A phenylalanine on a helix near the N terminus is the landmark of this site on a nuclear transport factor 2 family protein from Alphaproteobacteria. With a leucine, a second phenylalanine and a histidine, it forms a largely nonpolar patch amid many polar side chains. The binder is an antibody Fv, examined here as a ranked series of variants. All structures and binding effects described are computed, and none is measured.

Target sequence: MLTRQDAMAFAQQWAANWKRLAIDTIVDHFAPEGEMRSPLATKLAGSSTIKGRDAIRTYWHAAYGGLSEPHLTLESAAWDGELQRLTVWWSAPLPGGPTRACEMMDFDADHQIVRSEAYYGAGS

Starting Fv: VH: QVQLVQSGAEVKKPGASVKVSCKAFGYSRPGRYMHWVRQAPGQGLEWVGWINTDSGDTNYAQKFQGRVTMTRDTSISTAYMELSRLRSDDTAVYYCARNNPITKSFAIWGQGTMVTVSS VL: DIQMTQSPSSVSASVGDRVTIACRASESVDNSLNWYQQRPGKAPQLLIYAAKFLESGVPSRFSGSGSGTDFTLTINSLQPEDFATYYCQQTLYPPLTFGGGTKLEIK

Numbering is sequential along each chain and follows no antibody scheme. At the start, heavy-chain I102 lies against target F10, the landmark phenylalanine, while the light chain runs along the helix from target Q5 to R20. Each step makes one substitution in the template, the best design so far, and is judged against it.

The first step changes L to E at light-chain position 92, and the change is predicted to hurt binding. In the template, this CDR-L3 leucine rests against target R20. A glutamate might be expected to pair with the arginine, but the variant yields no reliable pose, so its contacts are unknown. Nonpolar contact with the long arginine side chain may be worth more here than an opposite charge. The leucine stays.

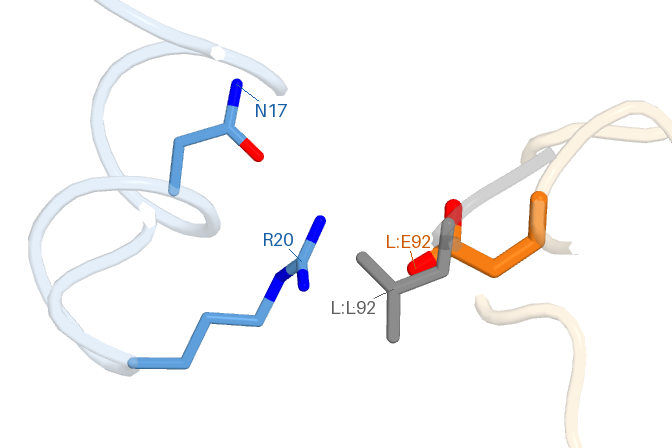
L to E at light-chain position 92, with the old side chain in gray, the new one in orange, and target N17 and R20 in blue. In every panel, a dashed line is a polar contact in that particular model; only those that persist from model to model count as bonds in the text.

What is modeled next is N to T at light-chain position 31, and it appears to enhance binding greatly. Both side chains only graze target Q12 from CDR-L1, so the local contacts do not explain the gain. Elsewhere, light-chain D30 forms a salt bridge with target K19, and heavy-chain I102 adds packing against target D6 and a backbone hydrogen bond to target Q13, while heavy-chain R29 loses its salt bridge with target D110. The substitution may help the whole Fv settle differently on the helix. This variant becomes the template.

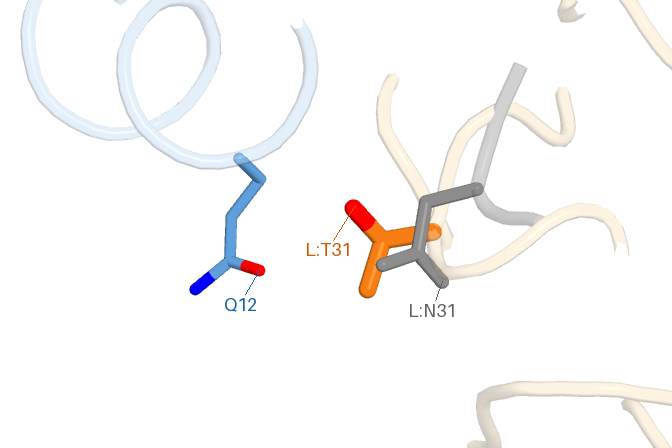
N to T at light-chain position 31, beside target Q12.

With T to F at heavy-chain position 103, binding drops, according to the model. The CDR-H3 threonine touches target D6 and makes a backbone hydrogen bond to target Q13. Phenylalanine spreads across target D6, A9, F10 and Q13 but lacks that bond. Heavy-chain I102 and light-chain D30 also lose the contacts they have just acquired, although heavy-chain P101 now meets target H111. The ring seems to win its extra surface by displacing its neighbors, and the template keeps threonine.

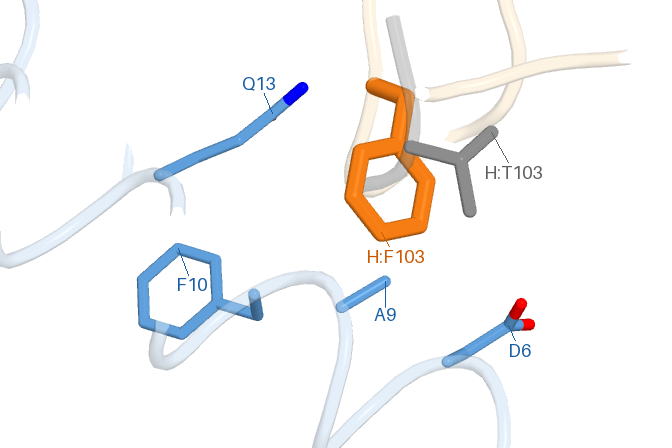
T to F at heavy-chain position 103, with target D6, A9, F10 and Q13.

What I to Y at heavy-chain position 102 does to predicted binding is reduce it sharply. In the template, this CDR-H3 isoleucine nestles among target L2, D6, F10 and H111, with its backbone bonded to target Q13. The tyrosine variant cannot be placed with confidence. A plausible reading is that the patch suits a compact aliphatic group and cannot accommodate a longer ring tipped with a hydroxyl. Isoleucine is retained.

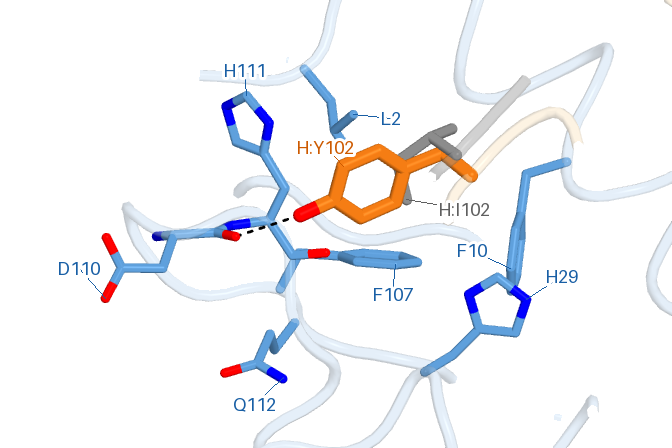
I to Y at heavy-chain position 102, among target residues including L2, F10, F107 and H111.

If L to F is applied at light-chain position 54, binding is expected to stay flat. This CDR-L2 residue hydrogen-bonds to target Q5 through its backbone, and phenylalanine does the same, which probably explains the tolerance. Light-chain A50 loses contact with target A9 at no evident cost. The template is unchanged.

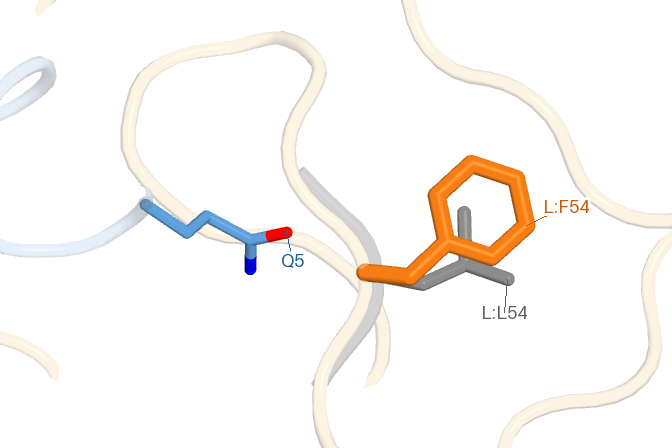
L to F at light-chain position 54, near target Q5.

Changing R to Y at heavy-chain position 32 hurts predicted binding severely. The CDR-H1 arginine lies against target D28, forms a salt bridge with it and donates a hydrogen bond to its backbone, despite the like charge of target R53 nearby. Tyrosine would remove that repulsion, but it cannot supply the ion pair, and no dependable pose emerges for it. The hold on the aspartate appears to outweigh the repulsion, and arginine stays.

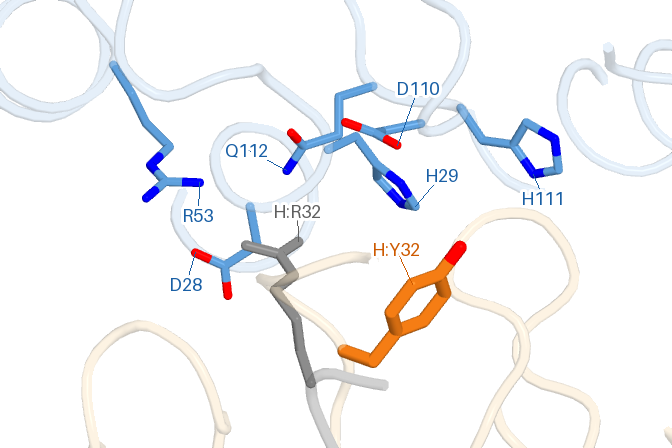
R to Y at heavy-chain position 32, with target residues including D28, H29 and R53.

The next substitution modeled is F to L at light-chain position 53, and it appears to impair binding greatly. The CDR-L2 phenylalanine covers target Q5 and A9, one helical turn apart, whereas leucine reaches only the glutamine. Light-chain A50 also leaves target A9, and the salt bridge from light-chain D30 to target K19 breaks. A new backbone hydrogen bond from heavy-chain P101 to target H29 does not compensate. Nonpolar character alone seems insufficient without the breadth of the ring, which the template keeps.

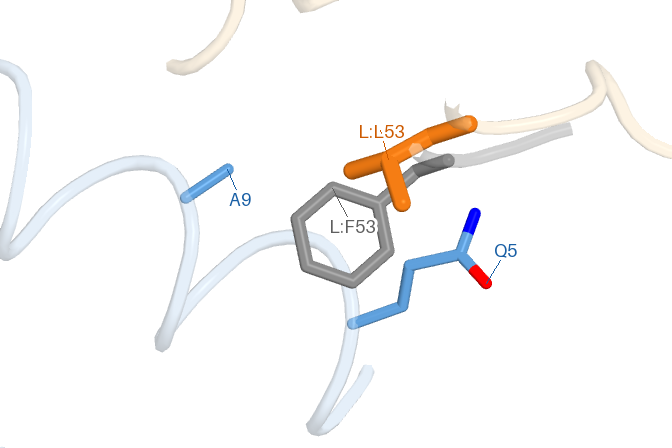
F to L at light-chain position 53, with target Q5 and A9.

On trying N to P at heavy-chain position 100, the model finds that binding holds steady. The CDR-H3 asparagine only brushes target D6, and proline has no consistent target contact. Nearby, heavy-chain P101 gains contact with target H111, while heavy-chain I102 leaves target D6 and heavy-chain T103 loses its backbone bond to target Q13. The loop apparently absorbs these adjustments, but the substitution is not carried forward.

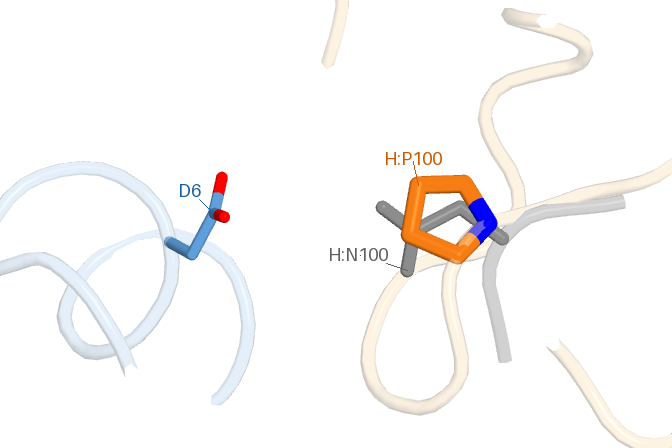
N to P at heavy-chain position 100, near target D6.

Relative to the template, Y to R at light-chain position 93 reduces computed binding. The CDR-L3 tyrosine leans on target R20, which the new arginine hardly reaches. Lost packing and the proximity of two positive charges are both likely contributors. As at light-chain position 92, an uncharged side chain fares better than the charged replacement, and tyrosine remains.

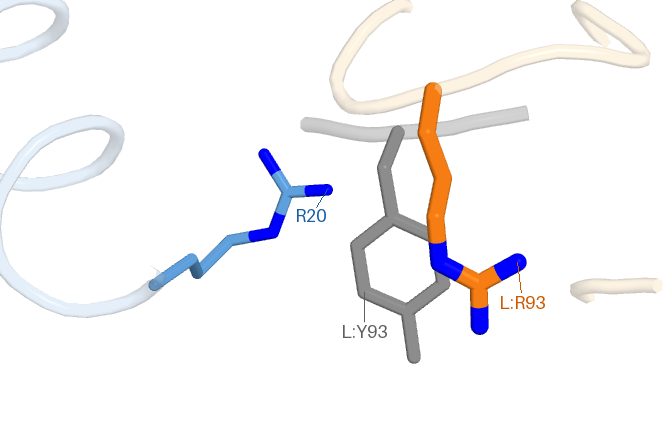
Y to R at light-chain position 93, beside target R20.

If F to K is applied at light-chain position 53, binding is predicted to fall steeply. The template's ring spans target Q5 and A9, but the lysine variant gives no trustworthy pose for comparison. Taken with the leucine result, this suggests that the helix favors a broad, flat partner, which neither a branched aliphatic group nor a flexible charged chain provides. Phenylalanine again stays.

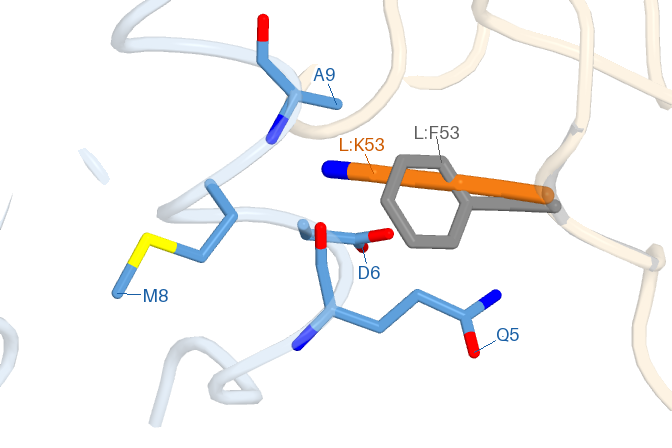
F to K at light-chain position 53, laid onto the template's pose, with target Q5, D6, M8 and A9.

The K to S change at heavy-chain position 104 helps predicted binding. Lysine at this CDR-H3 position makes only glancing contact with target Q13 and H29, whereas serine hydrogen-bonds to the glutamine. CDR-H1 also engages a target loop: heavy-chain Y27 bonds to target D110, heavy-chain P30 rests against the same aspartate, and heavy-chain R29 bonds to the backbone of target A109. Removing a long charged side chain may let the heavy chain sit closer, so the benefit need not come from serine's own bond. This variant becomes the template.

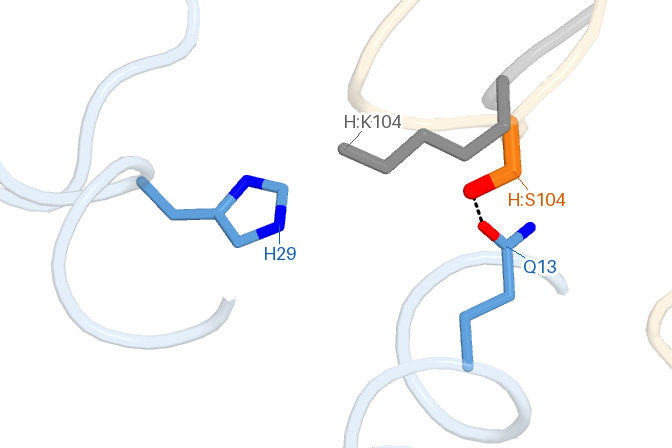
K to S at heavy-chain position 104, with target Q13 and H29.

What is modeled in this step is D to E at heavy-chain position 54, and it appears to leave binding unaffected. The CDR-H2 aspartate pairs with target R53 in the starting design but has no stable contact in the current template. The longer glutamate restores the salt bridge. An ion pair at the rim may repay little more than its cost in desolvation and side-chain freedom. The template keeps aspartate.

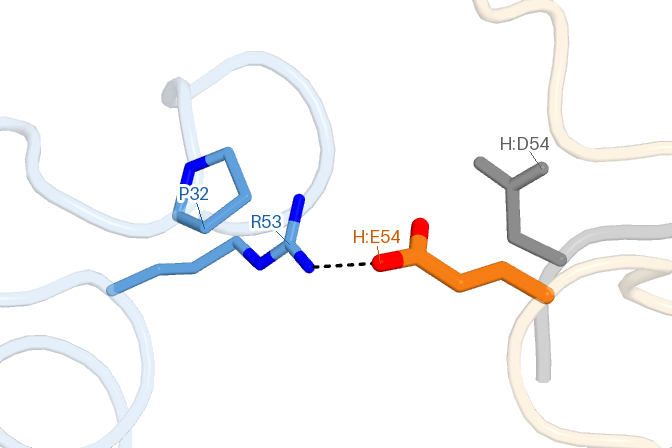
D to E at heavy-chain position 54, with target P32 and R53.

With S to V at light-chain position 32, binding rises, according to the model. The CDR-L1 serine has no lasting target contact, and valine only just reaches target A16. Heavy-chain S104 meanwhile loses its hydrogen bond to target Q13, which suggests that this bond is dispensable. A small nonpolar group may suit the neighborhood of the alanine, though so light a contact does not fully account for the gain. Valine joins the template.

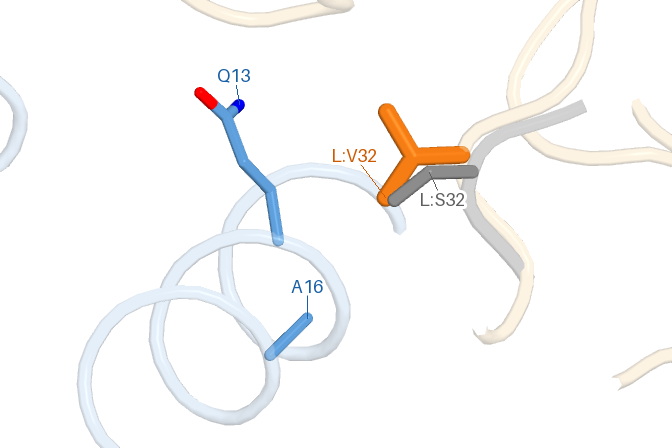
S to V at light-chain position 32, with target Q13 and A16.

What T to E at light-chain position 31 does to predicted binding is essentially nothing. In the current template the threonine hydrogen-bonds to target Q12, and glutamate trades that bond for packing against the same residue. Since two such different side chains serve about equally, the earlier gain here may owe as much to removing asparagine as to adding threonine. Threonine is kept.

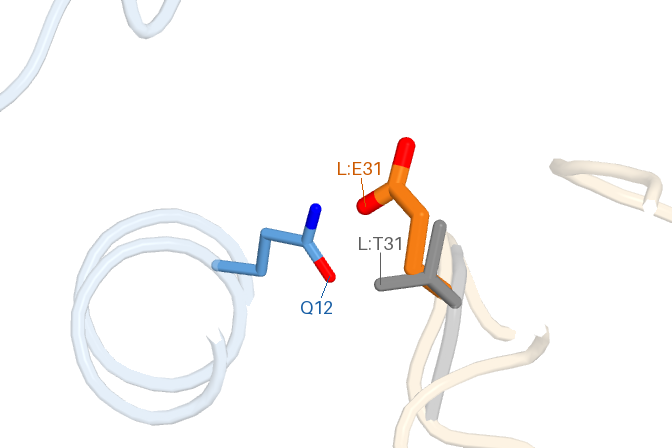
T to E at light-chain position 31, beside target Q12.

If Y to T is applied at light-chain position 49, binding is expected to go down sharply. This framework tyrosine hydrogen-bonds to target Q5 and D6 and lies against target Q5 and A9, while threonine merely skims the alanine. The heavy chain picks up packing against target A9, H29 and H111 but loses hydrogen bonds to target Q13, A109 and D110. The tyrosine's reach and hydroxyl probably help position the entire Fv, and it is retained.

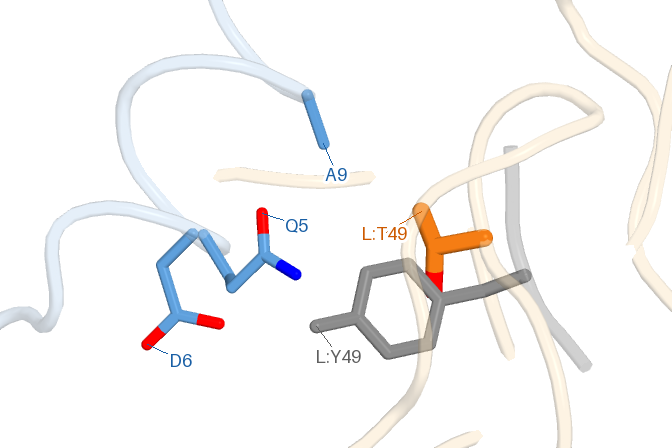
Y to T at light-chain position 49, with target Q5, D6 and A9.

The best design of the series carries N to T at light-chain position 31, S to V at light-chain position 32 and K to S at heavy-chain position 104. It is predicted to bind far better than the start, and its interface is modeled with confidence.

Final Fv: VH: QVQLVQSGAEVKKPGASVKVSCKAFGYSRPGRYMHWVRQAPGQGLEWVGWINTDSGDTNYAQKFQGRVTMTRDTSISTAYMELSRLRSDDTAVYYCARNNPITSSFAIWGQGTMVTVSS VL: DIQMTQSPSSVSASVGDRVTIACRASESVDTVLNWYQQRPGKAPQLLIYAAKFLESGVPSRFSGSGSGTDFTLTINSLQPEDFATYYCQQTLYPPLTFGGGTKLEIK

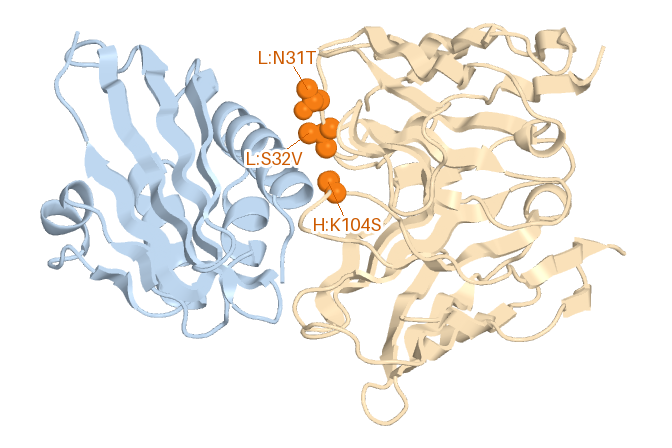
The whole final complex, with the target in pale blue, the binder in pale orange and the side chains that differ from the start as orange spheres.

The predictions favor a binder that covers the target's N-terminal helix with closely fitted side chains. Heavy-chain position 102 calls for a compact aliphatic residue, here isoleucine, against target L2, F10, F107 and H111. Light-chain Y49 and F53 supply aromatic faces over target Q5 and A9, and light-chain L92 and Y93 offer uncharged packing to target R20. Arginine is strongly preferred to tyrosine at heavy-chain position 32, although its pairing with target D28 is not among the final design's modeled contacts.

Around these anchors, the predictions favor small side chains: threonine at heavy-chain position 103, serine at heavy-chain position 104 and valine at light-chain position 32. Light-chain position 31 does better with threonine than with asparagine and also accepts glutamate. Heavy-chain positions 54 and 100 and light-chain position 54 tolerate the substitutions tried, without benefit. The changes to avoid, by these predictions, are large rings at heavy-chain positions 102 and 103, removal of the aromatic rings over the helix, and charged replacements for the residues that rest on target R20.